The target, an S1 motif domain-containing protein from a Planctomycetota bacterium (possibly one domain of it): MSCDWLKPYIGCVVVCDLDEFYLVIGTLTDVSDLHLAFVDADLHDHREANSTKEVYVMETRKIGVRVNRARLAIPLHRLVGISRMDEVVA

The starting design, a 90-residue minibinder: MKLKKYEVLEPDGRKFIVYAVEFDDGKYLAFQGKESIESVKKNWKKYVEKNKIGEEDLMSKEELFRILRHLGKKGKENKVTFLEEVEIEN

The two are predicted to dock like this:
Amino acid sequence: MSCDWLKPYIGCVVVCDLDEFYLVIGTLTDVSDLHLAFVDADLHDHREANSTKEVYVMETRKIGVRVNRARLAIPLHRLVGISRMDEVVA
Amino acid sequence: MKLKKYEVLEPDGRKFIVYAVEFDDGKYLAFQGKESIESVKKNWKKYVEKNKIGEEDLMSKEELFRILRHLGKKGKENKVTFLEEVEIEN
Repeated sequence: MSCDWLKPYIGCVVVCDLDEFYLVIGTLTDVSDLHLAFVDADLHDHREANSTKEVYVMETRKIGVRVNRARLAIPLHRLVGISRMDEVVA
Repeated sequence: MKLKKYEVLEPDGRKFIVYAVEFDDGKYLAFQGKESIESVKKNWKKYVEKNKIGEEDLMSKEELFRILRHLGKKGKENKVTFLEEVEIEN
């Protein structure tokens, strides 16, 4: 399985849905067939959040990423979906 | 127009800085940054352009503070402290 379709997202602030509980919002810096790498990311555990995933994403778009990981990598196989932050709709 | 600097203190002791541009009609744009207020004054328009911030991202003061207070852990609020402001030009 090739990671080529992810390359247009490099350099963008992206929203990555991982599973029911976790998502990542951060700047995608590198991809491979095995992983995605980010800088300035929030690895977000929805179970501890004050808001729904949808609200959290829109709040983050409005004030920027609340960084909790200066650098982050996640396995590609955990990726459910990816979007650019500037393409998230209200 | 004004550029305002806020400190956001999370319940676990983490802090981050939010800059807000207050337009003459009372609407706000916000973003995070580690730079001095003087640097942000010079560069905020480039940030807006780079991140494709548009009219849909404008907030009332009430909405801004609701987000700043609630972006965090379930059942707890952040403490938001005004630090300083400067006049800026359109």

The site centers on a target helix bearing Glu59, Arg61, Lys62 and Ile63, and the following loop through Arg66. Target residues Glu48 to Asn50 and Asp86 provide further contacts. All structures and outcomes here come from computational prediction of the interface, not from measurement.

## Variant 1: positions 67 and 73

Leucine in place of Ile67, with tyrosine in place of Lys73, is predicted to be severely damaging. In the starting binder, Ile67 rests against target Glu59, Lys62 and Ile63, while the Lys73 backbone hydrogen-bonds to target Asn50. The variant cannot be placed reliably, and neither substitution can be singled out.

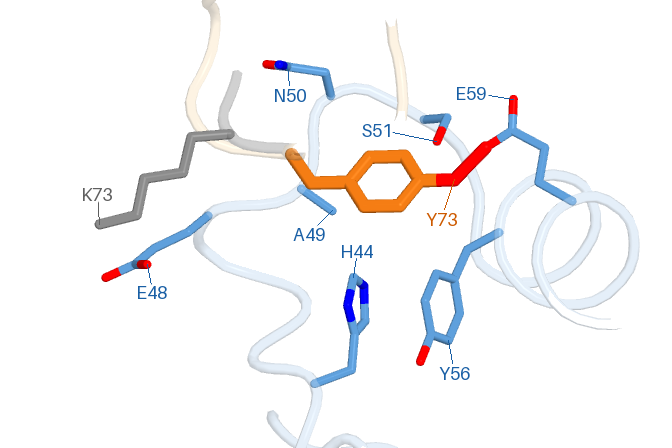
Tyrosine (orange) in place of binder Lys73 (gray), with target residues including Glu48 and Asn50 (blue). Throughout, dashed lines are the polar contacts of just the one model drawn; some don't hold up in repeat predictions, and the text doesn't count them.

## Variant 2: positions 53, 56 and 70

Leucine in place of Ile53, methionine in place of Glu56 and asparagine in place of His70 together score above the starting design. Binder position 56 trades a salt bridge to target Arg61 and a backbone hydrogen bond to target Lys62 for packing against target Met58, Arg61 and Val89. Binder Leu53 only grazes the target, and Asn70 retains the backbone bond to target Asn50. Nonpolar packing by the flexible methionine is a plausible cause, though it is not isolated. This variant becomes the parent sequence.

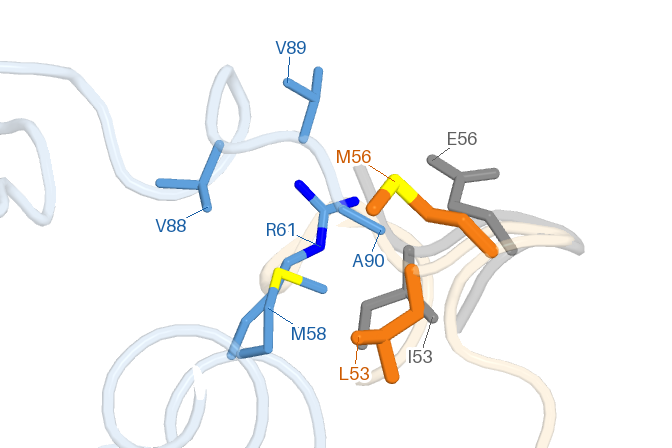
Methionine and leucine in place of binder Glu56 and Ile53, with target Met58, Arg61 and Val89.

## Variant 3: position 67

Arginine in place of Ile67 is strongly disfavored by the calculation. The isoleucine, on the binder's second helix, lies against target Glu59 and Ile63, whereas arginine yields no dependable complex. A long, charged side chain probably suits this packing site poorly, despite the nearby glutamate.

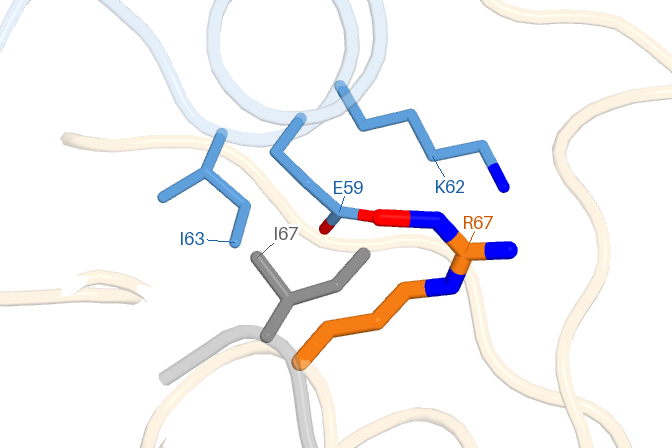
Arginine in place of binder Ile67, with target Glu59, Lys62 and Ile63.

## Variant 4: position 32

With phenylalanine in place of Gln32, the design scores below the parent sequence. The glutamine, on the binder's third strand, hydrogen-bonds to the backbone of target Gly64 and Val65. Phenylalanine instead leans on target Gly64 and makes a main-chain bond to target Ile63. Its bulky ring may fit poorly against these polar backbone groups.

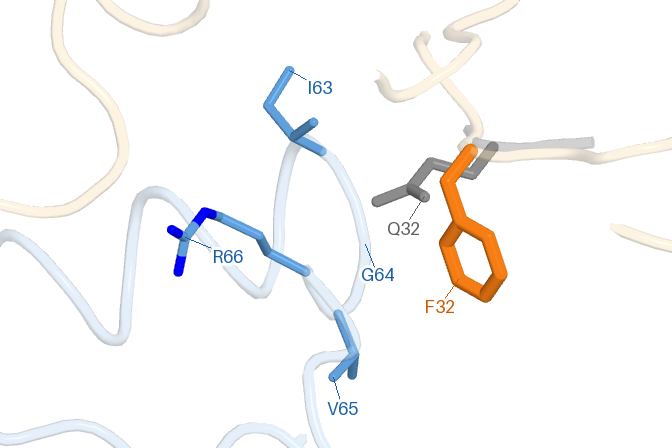
Phenylalanine in place of binder Gln32, with target Ile63, Gly64 and Val65.

## Variant 5: positions 10, 30 and 75

Glutamine in place of Glu10, arginine in place of Ala30 and lysine in place of Gly75 come out far behind in the prediction. In the parent binder, Glu10 pairs with target Arg66, Ala30 brushes target Lys62 and Ile63, and the Gly75 backbone bonds to target Asn50. No reliable complex emerges, so crowding by the new arginine is only one possibility.

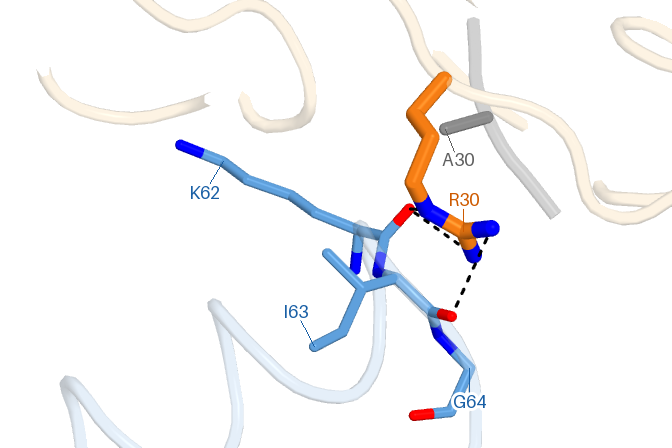
Arginine in place of binder Ala30, with target Lys62, Ile63 and Gly64.

## Variant 6: positions 30 and 52

Leucine in place of Ala30, with glutamate in place of Lys52, is predicted to be highly deleterious. Binder Lys52 forms a salt bridge with target Asp86, which glutamate could repel, and leucine may overfill the space beside target Ile63. The variant's placement is too uncertain to distinguish these explanations.

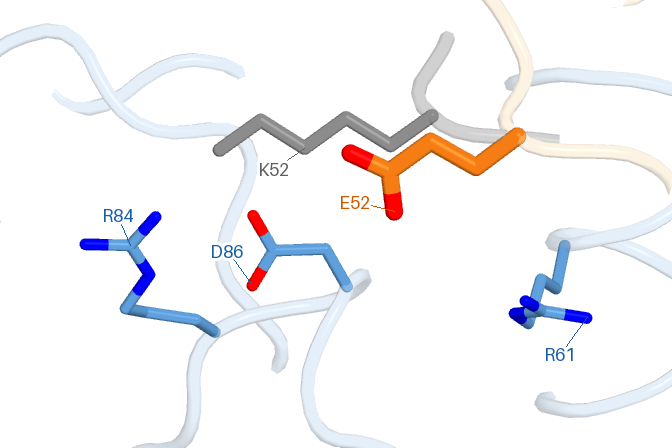
Glutamate in place of binder Lys52, with target Arg61, Arg84 and Asp86.

## Variant 7: positions 53 and 71

Aspartate in place of Leu53 and glutamine in place of Leu71 are predicted to be neutral together. Binder position 71 shifts from target Ile63 to target Arg66, Asp53 makes no lasting contact, and binder Lys52 loses target Asp86. New contacts from binder Ala30 and Gln32 to target Ile63 may compensate. The parent sequence is retained.

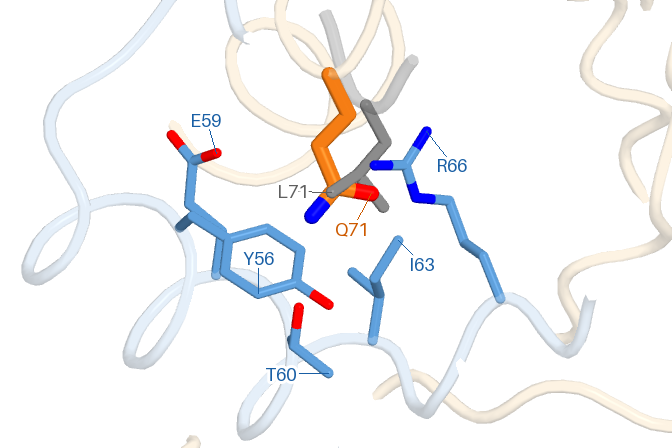
Glutamine in place of binder Leu71, with target Ile63 and Arg66.

## Variant 8: positions 53, 56 and 59

Glutamate in place of both Leu53 and Met56, plus glutamine in place of Met59, scores far below the parent sequence. Binder position 56 regains its salt bridge to target Arg61 but gives up the methionine's packing. Binder position 59 leaves target Lys62, and Lys52 parts from target Asp86. One ion pair apparently cannot repay these combined losses.

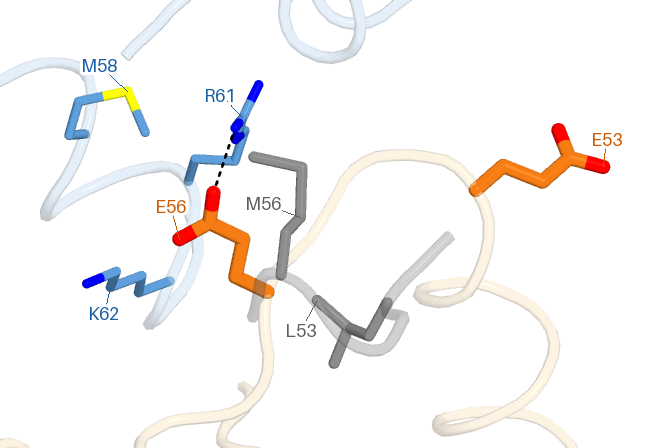
Glutamates in place of binder Met56 and Leu53, with the old binder overlaid on the new pose and target Met58, Arg61 and Lys62.

## Variant 9: positions 31 and 74

Tryptophan in place of Phe31, with isoleucine in place of Lys74, is disfavored by the calculation. Either aromatic residue only skims target Ile63. Binder Ile74 keeps the backbone bond to target Glu48 and adds contacts along target Glu48 to Asn50, so the contacts do not explain the decline.

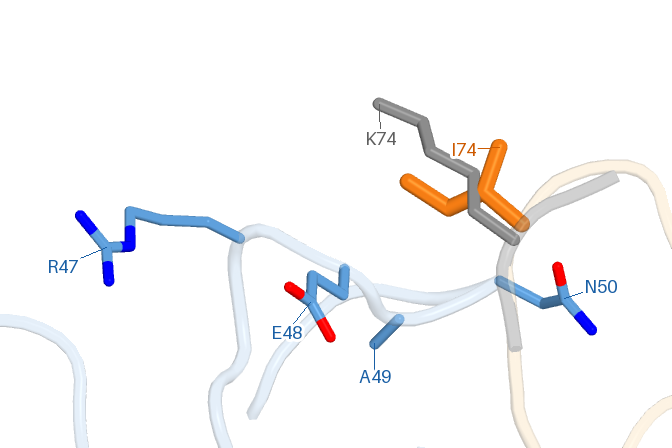
Isoleucine in place of binder Lys74, with target Glu48, Ala49 and Asn50.

## Variant 10: positions 56, 70 and 74

A variant with tyrosine in place of Met56, histidine in place of Asn70 and serine in place of Lys74 comes out behind. Binder positions 70 and 74 keep their backbone bonds, but tyrosine loses the packing on target Met58, Arg61 and Val89 and scarcely reaches target Lys62. A rigid ring may be unable to follow the surface as methionine does, although the other substitutions could contribute.

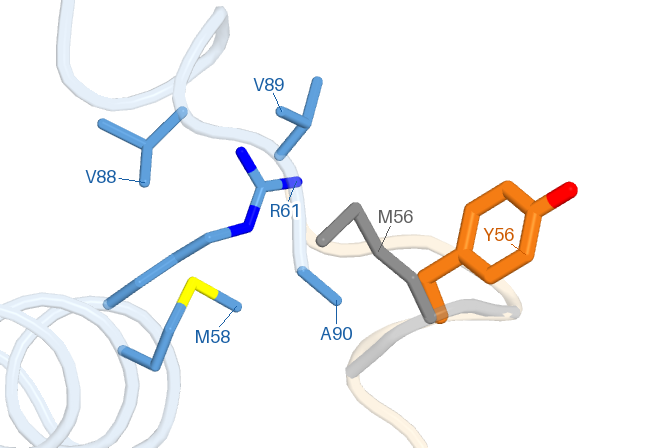
Tyrosine in place of binder Met56, with target Met58, Arg61 and Val89.

## Variant 11: position 71

Proline in place of Leu71 is predicted to be beneficial. The leucine's packing on target Ile63 gives way to faint contact with target Asn50 and Arg66. Neighboring binder Asn70 exchanges its backbone bond to target Asn50 for side-chain bonds to target Asn50 and Glu59. Binder Arg14 meets target Asn68, while binder Glu10 loses its salt bridge. Proline restricts the backbone and may help by shaping this loop. The substitution joins the parent sequence.

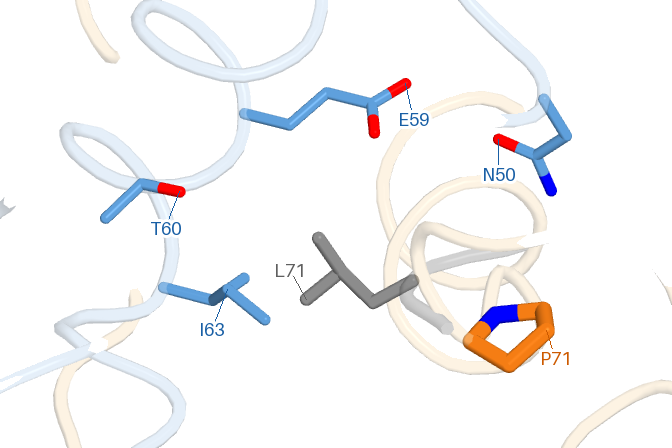
Proline in place of binder Leu71, with target Asn50, Glu59 and Ile63.

## Variant 12: positions 16 and 65

Arginine in place of Phe16 and alanine in place of Phe65 come out ahead in the prediction, and both are carried forward. Binder Arg16 lies against target Arg66 as phenylalanine does, despite the like charge; arginines can stack through their flat guanidinium groups. Binder position 65 has no steady target contact in either form. Binder Gln32 gains packing on target Gly64, and Gly72 a backbone bond to target Asn50, so the benefit may be indirect and cannot be assigned to either substitution.

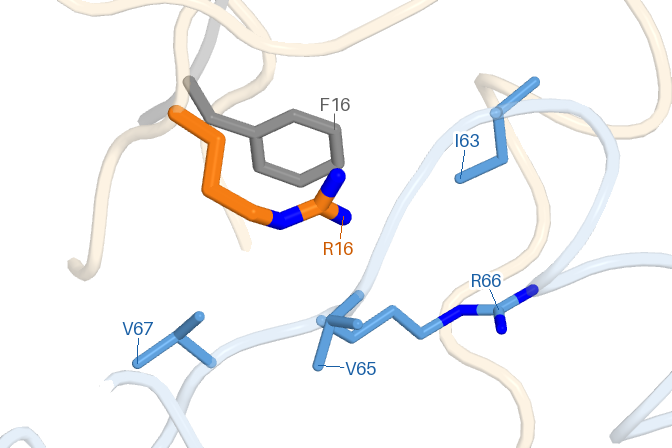
Arginine in place of binder Phe16, with target Val65, Arg66 and Val67.

## Variant 13: position 32

Alanine in place of Gln32 is predicted to be tolerated, with little change, and is not adopted. Hydrogen bonds to the backbone of target Ile63, Gly64 and Val65 disappear, while binder Lys34 gains a salt bridge to target Asp40. Those bonds seem replaceable, suggesting that phenylalanine's penalty here reflects its bulk.

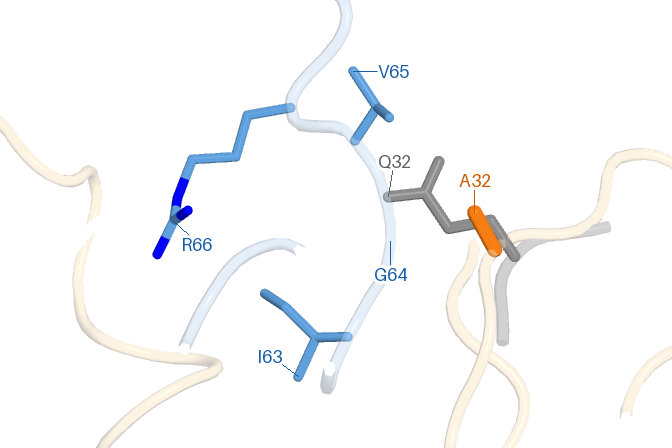
Alanine in place of binder Gln32, with target Ile63, Gly64 and Val65.

## Variant 14: positions 53 and 58

Valine in place of Leu53, with histidine in place of Leu58, scores about level with the parent sequence, which stays unchanged. Both binder loop positions make marginal contact at most, which may explain their tolerance. The salt bridge from binder Lys52 to target Asp86 is lost without evident cost.

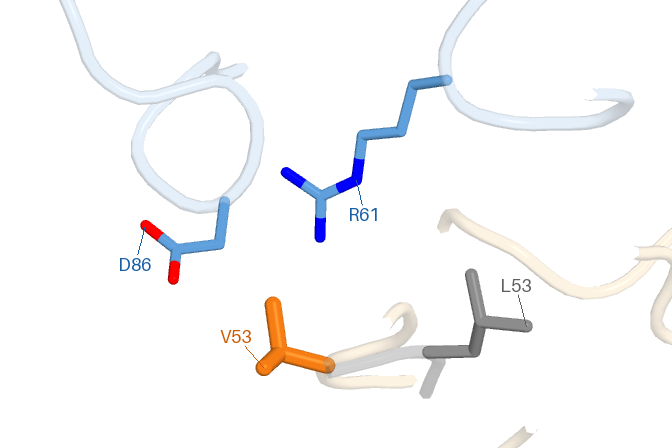
Valine in place of binder Leu53, with target Arg61 and Asp86.

## Variant 15: positions 66, 72 and 78

Glutamate in place of binder Arg66, serine in place of Gly72 and phenylalanine in place of Asn78 are strongly disfavored. Salt bridges from binder position 66 to target Glu59 and from binder Glu63 to target Lys62 both vanish. The serine adds hydrogen bonds to target Glu59, and the phenylalanine makes little contact. Charge reversal near target Glu59 is a likely but unisolated cause.

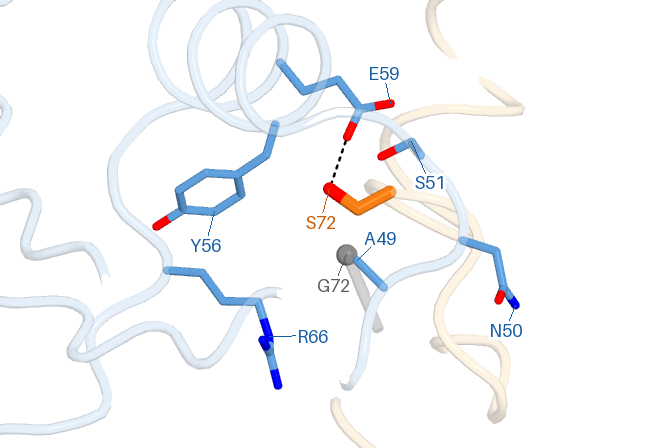
Serine in place of binder Gly72, with target Asn50 and Glu59.

## Variant 16: position 67

Lysine in place of Ile67 falls far behind the parent sequence. It contacts target Glu59 and Lys62 but no longer Ile63, and binder Met56 and Asp57 lose their packing on target Arg61. As with arginine, a charged side chain appears to be a poor substitute for compact hydrophobic contact.

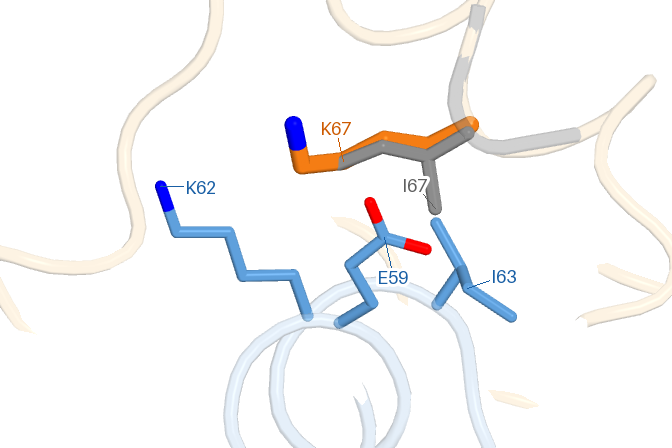
Lysine in place of binder Ile67, with target Glu59, Lys62 and Ile63.

## Final design and target preferences

The best design is variant 12, which scores far above the start and carries Arg16, Leu53, Met56, Ala65, Asn70 and Pro71: MKLKKYEVLEPDGRKRIVYAVEFDDGKYLAFQGKESIESVKKNWKKYVEKNKLGEMDLMSKEELARILRNPGKKGKENKVTFLEEVEIEN

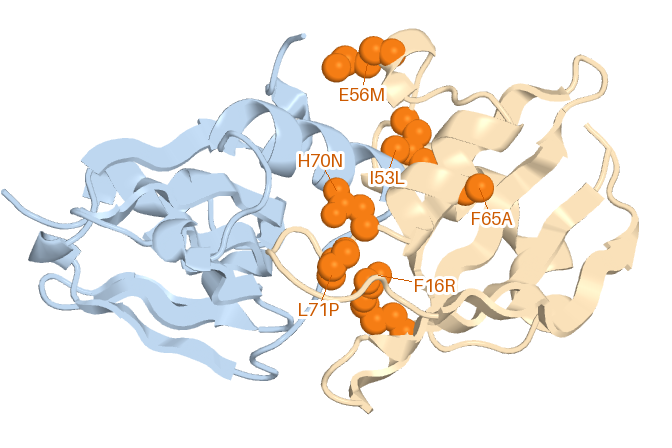
The final complex, with the target pale blue, the binder pale orange and side chains that differ from the start as orange spheres.

The predictions favor nonpolar packing along the target helix: isoleucine at binder position 67, joined by Ala30 and Leu68 around target Ile63, and probably methionine at 56 against target Met58 and Arg61. Complementary charges border this packing, with binder Asp57, Glu63 and Arg66 meeting target Arg61, Lys62 and Glu59, respectively. Proline is favored at binder position 71, within a loop that hydrogen-bonds to target Glu48 and Asn50. Binder position 16 offers a flat group to target Arg66, position 32 accepts glutamine or alanine, and position 53 appears permissive.

In the binder, the calculations most clearly disfavor positive charge at 67 and phenylalanine at 32. Larger residues at 30, glutamate or tyrosine at 56, and charge reversal at 52 or 66 also accompany poorer predictions, although each is tested only alongside other substitutions.